# Mutating a minibinder against an Aquabacterium antitoxin

The target is an MbcA/ParS/Xre antitoxin family protein from an unclassified Aquabacterium.

Target sequence: MVSKNVNPRASTLRAEINATPSSDGFLALLRAFFGSGGIARAIELEDMLQERQRGDYISLARLIANGRLFFFEWRDTLWVPMCQFDPRTFQIKPAFEKVWFELAPTLGGWQAANWLAMPNPALDNRRPIDVLDLDFQAVLSAAKLERGLMH

Starting binder sequence: SEELLKELMKELLELLKEFDPEDEEVDAIKFQIRNMDQQIDFLKKQGMSEEELEEVRDIYAEFVKELIDIFTR

Structure prediction before any mutation:
Amino acid sequence: MVSKNVNPRASTLRAEINATPSSDGFLALLRAFFGSGGIARAIELEDMLQERQRGDYISLARLIANGRLFFFEWRDTLWVPMCQFDPRTFQIKPAFEKVWFELAPTLGGWQAANWLAMPNPALDNRRPIDVLDLDFQAVLSAAKLERGLMH
Amino acid sequence: SEELLKELMKELLELLKEFDPEDEEVDAIKFQIRNMDQQIDFLKKQGMSEEELEEVRDIYAEFVKELIDIFTR
Repeated sequence: MVSKNVNPRASTLRAEINATPSSDGFLALLRAFFGSGGIARAIELEDMLQERQRGDYISLARLIANGRLFFFEWRDTLWVPMCQFDPRTFQIKPAFEKVWFELAPTLGGWQAANWLAMPNPALDNRRPIDVLDLDFQAVLSAAKLERGLMH
Repeated sequence: SEELLKELMKELLELLKEFDPEDEEVDAIKFQIRNMDQQIDFLKKQGMSEEELEEVRDIYAEFVKELIDIFTR
């Protein structure tokens, strides 16, 4: 078979978003998120928030209960991408919270992590995680397209 | 590459001593380093294969090298 120039990233975006958690998937997320603070286990993040969060304290349990962030379960523990938190204050980034609000009706936490980590046609095949701090409105618009509000 | 990652983490932590220990950005990096250690231990206990653990260690080593480069510029 002659190798056709099929763009596997464009054709696999939906499949990767919908894939179940796996070791290969988790490794890909580690690569995608380590430049933005990495991925923390929820139990260790809760300890860090109690110790170091600046301003008005809000527990991870409260953030989860109020739907203010995403997380995913894998290997019997909860994982939290740290891109959602300001590294100086450990408060939820307001810009990210708006993006998650648009994703939450249609994506679970694992799916949202992959959505952030994968090249997105609406962003000229840039990853939303790489664009968020550069052009928040573009990422928010892409999230609204994911939700189906712009179709 | 367990030994390589440990050496890189020690190098980075030594470099961070040149900064204010109460600096918020330094705090975030120290938390990330601690997470890497705890995650490797946890994943090993959860039955992740040594092959997969080596991939995790390689990813973390690449990240720590990048941070070292940033702090030595």

All structures and binding outcomes here are computed predictions, not experimental measurements.

## Trial 1: E24L, I59M, F63K

Binder Glu24 forms a salt bridge with target Arg54, while the binder's Ile59 touches target Leu27 and Arg31, and its Phe63 meets target Phe34. What do E24L, I59M and F63K do?

The result is expected to be a much weaker binder. Leu24 loses the bridge, Met59 shifts toward target Leu30, and Lys63 brings a charge to Phe34, probably a poor substitute for an aromatic ring. The start remains the running best.

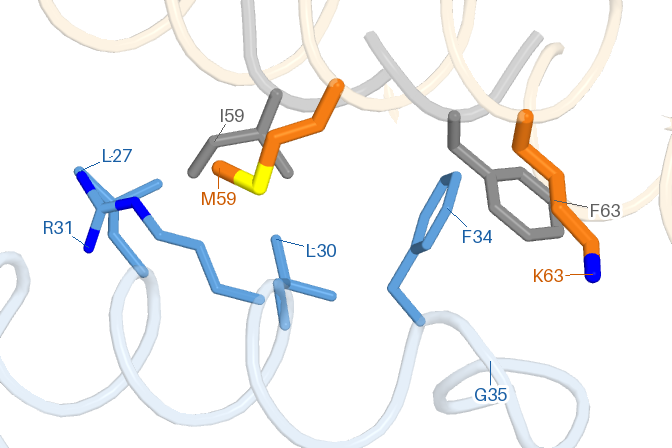
I59M and F63K near target Leu27, Leu30, Arg31 and Phe34, with old side chains gray, new ones orange and target residues blue. Here and below, any dashes link polar atoms that lie close in one sampled model; the text counts only contacts that most of the models share.

## Trial 2: F42K, E52R, E62D, E66K

Binder Phe42 rests against target Arg41, Thr77 and Trp79. The binder's Glu52 hydrogen-bonds to target Ser23, its Glu62 pairs with target Arg31, and its Glu66 has no steady partner. How do F42K, E52R, E62D and E66K fare?

They are predicted to be very damaging, and the binder cannot be placed reliably. Added positive charge may suit this arginine-rich surface poorly.

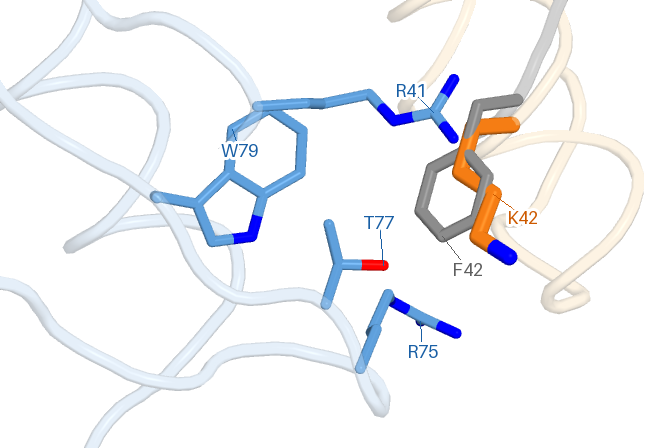
F42K beside target Arg41, Arg75, Thr77 and Trp79.

## Trial 3: K6R, Q38K, E52D

Binder Lys6 makes no lasting target contact, Gln38 touches target Glu44, and Glu52 bonds to target Ser23. Do K6R, Q38K and E52D matter?

They are predicted to be tolerated, with no real gain, so the running best stands. Lys38 still touches Glu44. Asp52 loses its hydrogen bond and sits near the like-charged target Asp24, a cost perhaps offset by a new bridge from binder Glu55 to target Arg31.

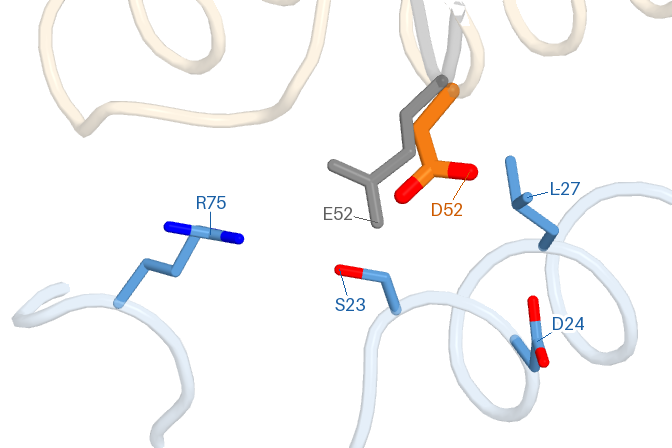
E52D near target Ser23, Asp24, Leu27 and Arg75.

## Trial 4: Q32Y, Q38R, Q46W, E52Q

Binder Gln32 and Gln46 make hydrogen bonds involving the backbone, with target Phe34 and Arg75 respectively. Gln38 meets target Glu44, and Glu52 target Ser23. What follows from Q32Y, Q38R, Q46W and E52Q?

This design is a poorer predicted binder. Arg38 keeps its contact and Gln52 bonds to target Asp24 instead. Tyr32 and Trp46 still touch the target but lose their hydrogen bonds, which bulk alone may not replace.

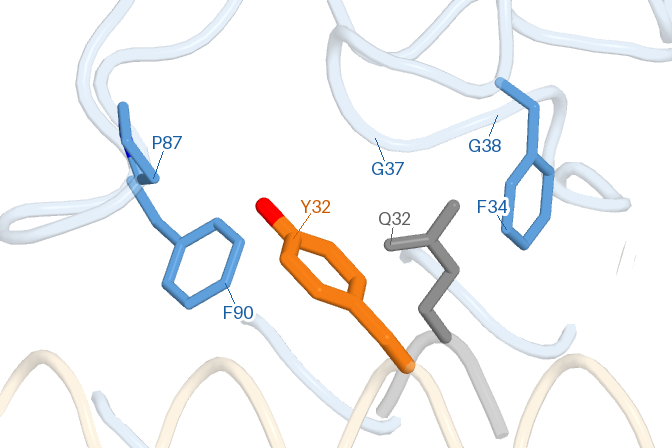
Q32Y near target Phe34, Gly37 and Pro87.

## Trial 5: E24K, L43I, F63R

Binder Glu24 bridges to target Arg54, Leu43 lies against target Trp74 and Trp79, and Phe63 meets target Phe34. What happens with E24K, L43I and F63R?

The set is predicted to be severely harmful, leaving no trustworthy binding arrangement. Lysine could be repelled by the arginines around position 24, and Arg63 again puts charge where a hydrophobic ring was.

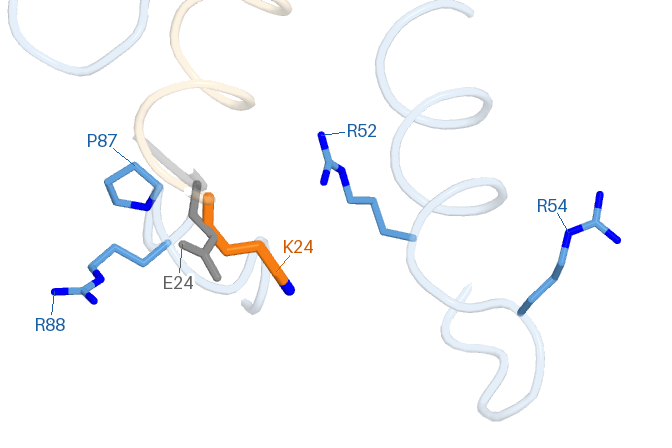
E24K among target Arg52, Arg54, Pro87 and Arg88.

## Trial 6: D27R, F42L, E66R

Binder Asp27 pairs with target Arg52, Phe42 touches target Arg41, Thr77 and Trp79, and Glu66 is free. How does the binder respond to D27R, F42L and E66R?

It is expected to be a far weaker binder. Arg66 reaches target Phe34, but Leu42 loses Trp79, and Arg27 now faces Arg52. Turning attraction into repulsion there is a plausible cause.

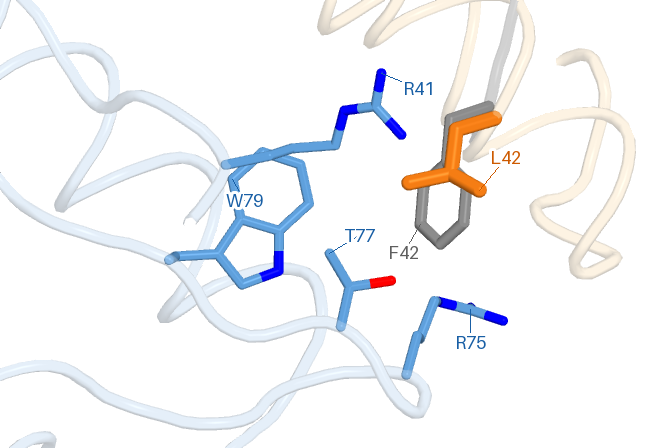
F42L beside target Arg41, Thr77 and Trp79.

## Trial 7: Q38K, F42H, E55R, E66M

Binder Gln38 touches target Glu44, and Phe42 spans target Arg41, Thr77 and Trp79. Glu55 sits by target Leu27 and Asp24, while Glu66 has no partner. What comes of Q38K, F42H, E55R and E66M?

The outcome is a much poorer predicted binder. His42 hydrogen-bonds to Arg41 and Thr77, Arg55 bridges to Asp24, and Met66 touches target Phe34, while Lys38 only grazes the target. These mostly favorable-looking contacts do not explain the drop.

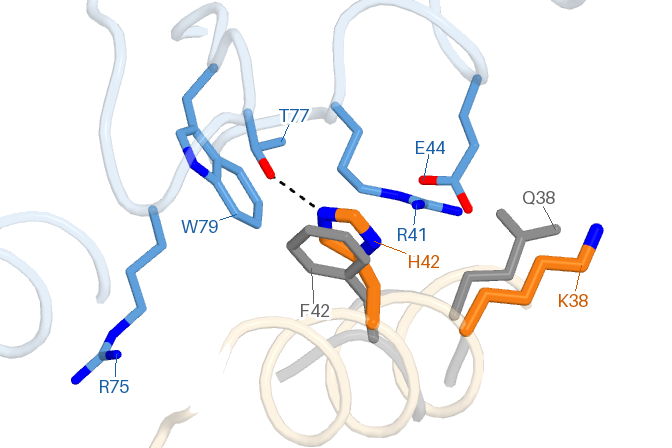
F42H and Q38K near target Arg41, Glu44, Thr77 and Trp79.

## Trial 8: E22L, A28L, Q32V, E62I

Binder Glu22 brushes target Arg54, Ala28 touches target Pro87, Gln32 bonds to the backbone of target Phe34, and Glu62 pairs with target Arg31. What is the effect of the hydrophobic mutations E22L, A28L, Q32V and E62I?

Together they are predicted to be highly damaging. Leu28 gains target Phe90, but Val32 and Ile62 cannot make the old hydrogen bond and salt bridge, which probably outweighs that gain.

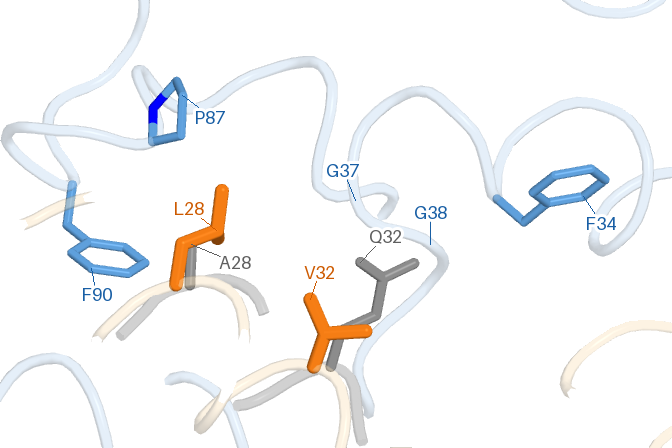
A28L and Q32V near target Phe34, Gly37, Pro87 and Phe90.

## Trial 9: E25Q, F42D, F63Y

Binder Glu25 bridges to target Arg88, Phe42 lies over target Arg41, Thr77 and Trp79, and Phe63 meets target Phe34. Where do E25Q, F42D and F63Y lead?

They give what is expected to be a much weaker binder. Tyr63 keeps its contact, and Asp42 bonds to Thr77 while losing Trp79. Neutral Gln25 lets go of Arg88, suggesting that the missing charge contributes.

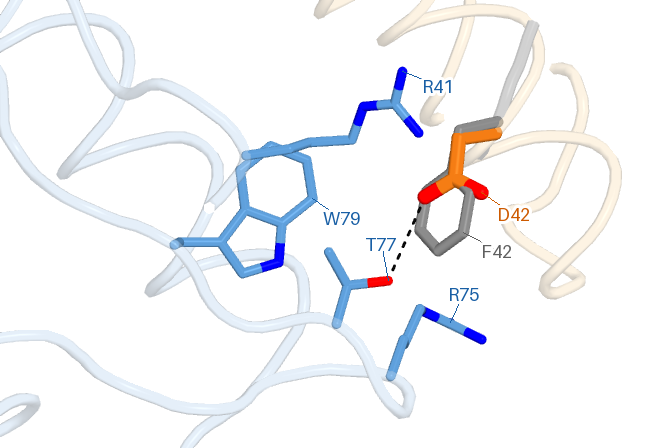
F42D beside target Arg41, Thr77 and Trp79.

## Trial 10: G47Y, E55F, F63N

Binder Gly47, in a loop, lightly touches target Arg75. Glu55 lies against target Leu27, and Phe63 against target Phe34. How do G47Y, E55F and F63N turn out?

They are predicted to be very harmful, and no dependable complex emerges. Small, polar asparagine probably covers Phe34 poorly, and the loop may need glycine's flexibility.

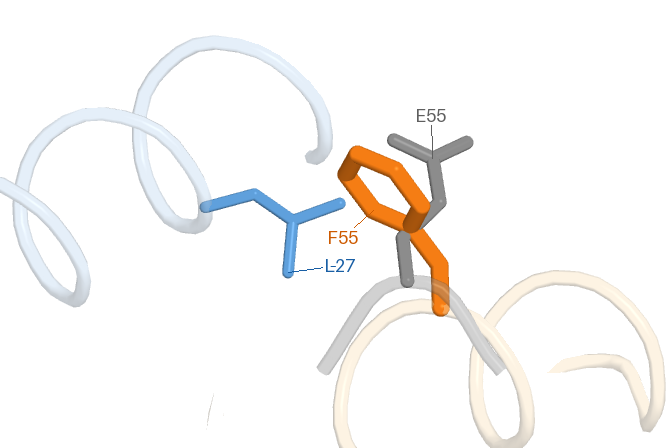
E55F beside target Leu27.

## Trial 11: E25W, R34V, E66M

Binder Glu25 pairs with target Arg88, Arg34 grazes target Met48, and Glu66 has no steady contact. What do E25W, R34V and E66M bring?

The design is a far poorer predicted binder. Trp25 only brushes target Pro87, and Val34 and Met66 find no partner. Losing the Arg88 bridge is the most visible candidate for the cause.

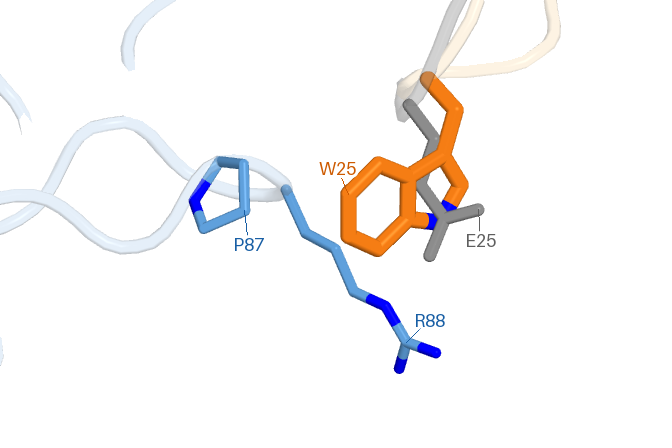
E25W near target Pro87 and Arg88.

## Trial 12: E24K, E25M, N35D, Q39W

Binder Glu24 and Glu25 pair with target Arg54 and Arg88. Asn35 skims target Ala40 and Glu44, while Gln39 bonds to the backbone of target Ile39 and touches Trp79. What happens under E24K, E25M, N35D and Q39W?

The combination is predicted to be severely damaging, with the binder's position left uncertain. Two bridging acids are gone, Asp35 could repel Glu44, and tryptophan may crowd position 39.

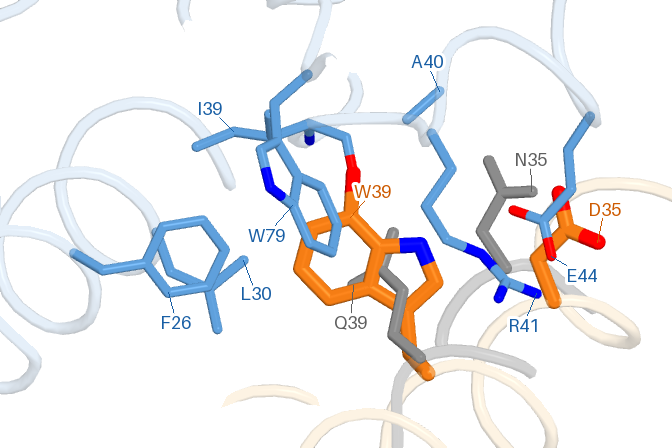
Q39W and N35D near target Ile39, Ala40, Glu44 and Trp79.

## Trial 13: Q38K, Q39D, F42H

Binder Gln38 touches target Glu44, Gln39 bonds to the backbone of target Ile39, and Phe42 covers target Arg41, Thr77 and Trp79. What do Q38K, Q39D and F42H do together?

They are predicted to be advantageous, and this design becomes the running best. Lys38 bridges to Glu44, Asp39 bridges to Arg41 while touching Trp79, and His42 hydrogen-bonds to Thr77. Matching neighboring target charges with their opposites probably helps.

Trial 7 also contained Q38K and F42H, so the difference lies in adding Q39D, omitting E55R and E66M, or both.

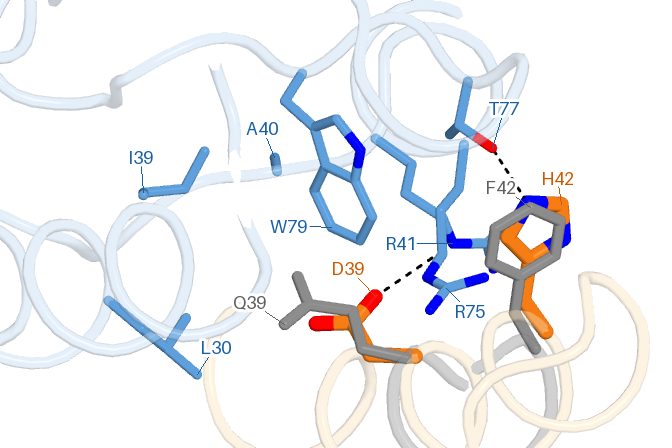
Q39D and F42H near target Ile39, Arg41, Thr77 and Trp79.

## Trial 14: E22D, D27I, A28S, I29T

In the new running best, binder Asp27 bridges to target Arg52 and Ala28 brushes target Pro87, while Glu22 and Ile29 have no steady target contact. How do E22D, D27I, A28S and I29T fare?

The result is expected to be a stronger binder, and all four are carried forward. Ile27 gives up the bridge but nestles against target Arg52, Arg88 and Phe90. Asp22 and Ser28 touch only lightly, and Thr29 has no partner. Arginine's hydrocarbon stem can accept a nonpolar neighbor, so Ile27 is a likely contributor, though it is not tested alone.

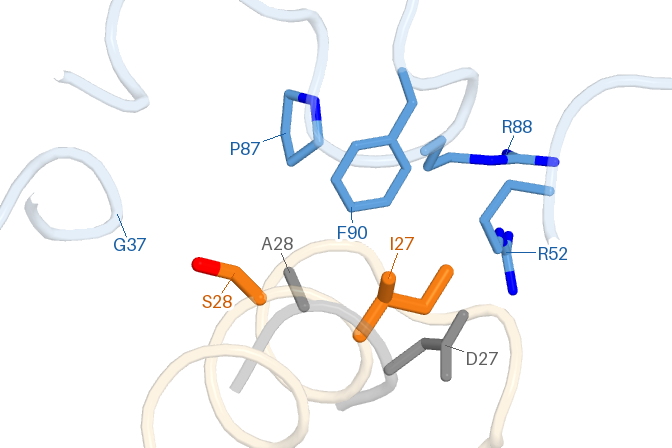
D27I and A28S near target Arg52, Pro87, Arg88 and Phe90.

## Trial 15: F31G, R34N, H42Q

Binder Phe31 sits among target Ala40, Glu44, Leu45, Met48, Met82 and Phe90. Arg34 now pairs with target Glu51, and His42 bonds to target Thr77. What follows from F31G, R34N and H42Q?

This is a much poorer predicted binder than the running best. Gln42 preserves histidine's contacts, but Gly31 and Asn34 lose theirs. Glycine presumably leaves the largely hydrophobic pocket empty and may also loosen the helix.

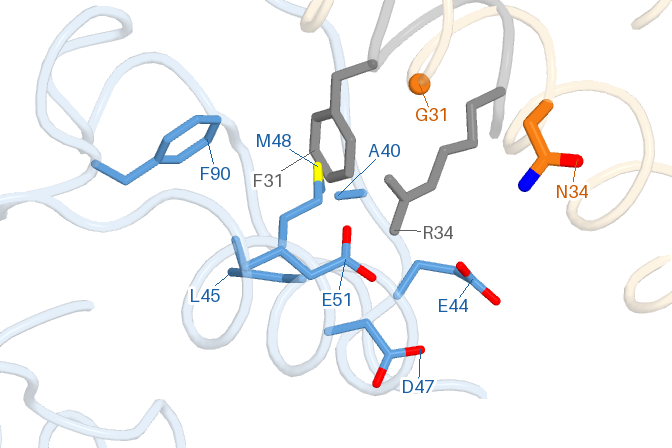
F31G and R34N near target Leu45, Met48, Glu51 and Phe90.

## Trial 16: R34Q, D39S, L43F, I59G

Binder Arg34 and Asp39 bridge to target Glu51 and Arg41. Leu43 touches target Arg75 and Trp79, and Ile59 touches target Leu27 and Arg31. How does the binder take R34Q, D39S, L43F and I59G?

The mutations are predicted to be very harmful. Phe43 contacts target Phe26, Trp74 and Trp79, but both bridges vanish, as does the one from binder Lys38, and Gly59 loses its contacts. One larger ring apparently cannot repay those losses.

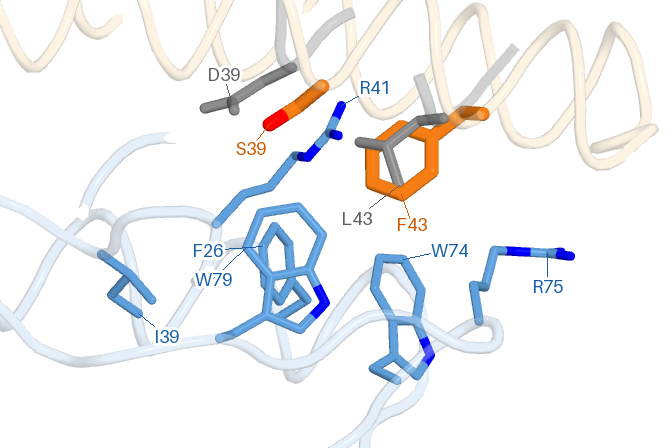
L43F and D39S near target Phe26, Arg41, Trp74 and Trp79.

## Trial 17: E11K, I27L, R34K, K65E

Binder Ile27 touches target Arg52, Arg88 and Phe90, and Arg34 pairs with target Glu51. Glu11 and Lys65 have no steady target contact. What is the effect of E11K, I27L, R34K and K65E?

The design is expected to be a weaker binder. Leu27 keeps only Arg52, and Lys34 loses its bridge, merely grazing target Glu44. Both swaps are conservative, which suggests that shape and reach matter here.

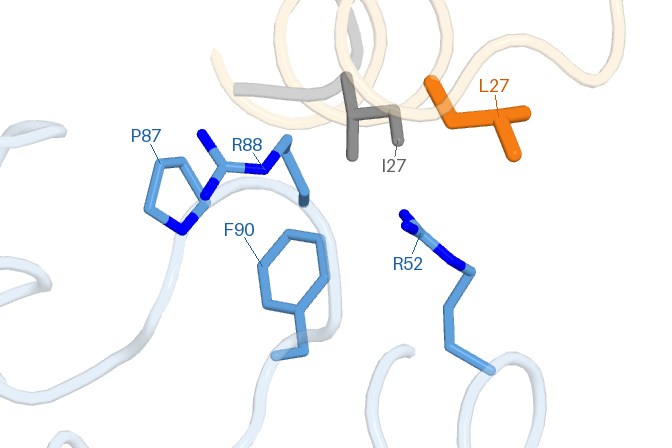
I27L near target Arg52, Arg88 and Phe90.

## Trial 18: F31L, L43A, L67M

Binder Phe31 fills the pocket around target Leu45 and Met48, Leu43 meets target Arg75 and Trp79, and Leu67 touches target Phe34. What do F31L, L43A and L67M yield?

They are predicted to be highly damaging. Leu31 keeps only target Met48 and Phe90, while Ala43 and Met67 lose contact. Thinner hydrophobic coverage at three sites is the likely reason.

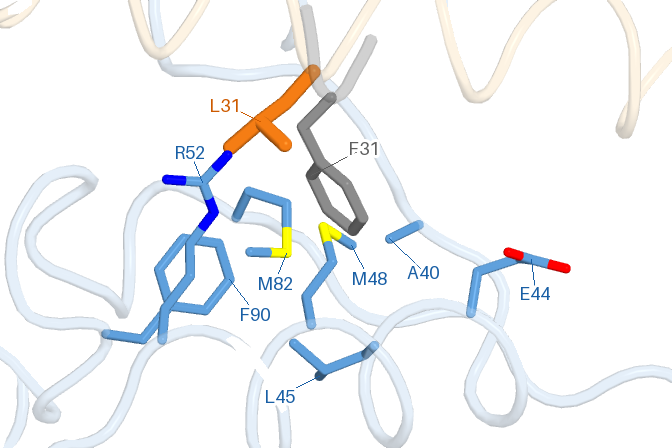
F31L among target Ala40, Leu45, Met48, Met82 and Phe90.

## The overall best design

The best predicted binder is the design from trial 14, whose interface is modelled with confidence. It carries E22D, D27I, A28S, I29T, Q38K, Q39D and F42H.

Final sequence: SEELLKELMKELLELLKEFDPDDEEVISTKFQIRNMDKDIDHLKKQGMSEEELEEVRDIYAEFVKELIDIFTR

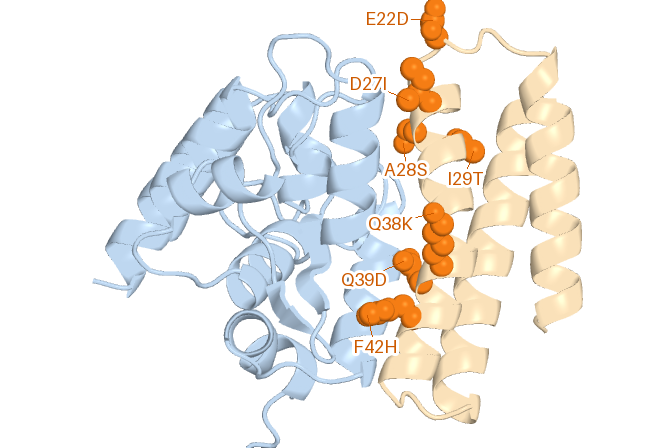
The final complex, with the target pale blue, the binder pale orange and side chains that differ from the start as orange spheres.

## What this target wants from a binder

Because the mutations come in groups, single-position preferences are inferences. The predictions favor hydrophobic anchors on the binder's second and third helices: Phe31 in the pocket lined by target Leu45, Met48 and Phe90, Ile27 beside it, Leu43 against target Trp79, and Ile59, Phe63 and Leu67 along target Leu27, Leu30 and Phe34.

Around these, they favor matched polar partners: binder Arg34 with target Glu51, Lys38 with target Glu44, Asp39 with target Arg41, and Glu62 with target Arg31. Binder Gln32 and His42 supply hydrogen bonds to the backbone of target Phe34 and to target Thr77.

They disfavor shrinking the anchors, replacing binder Phe63, removing the acids at binder positions 24 and 25, and placing positive charge against the target's arginines. A salt bridge can be traded for a close nonpolar fit, as at position 27, but extra contacts alone do not ensure a better predicted binder.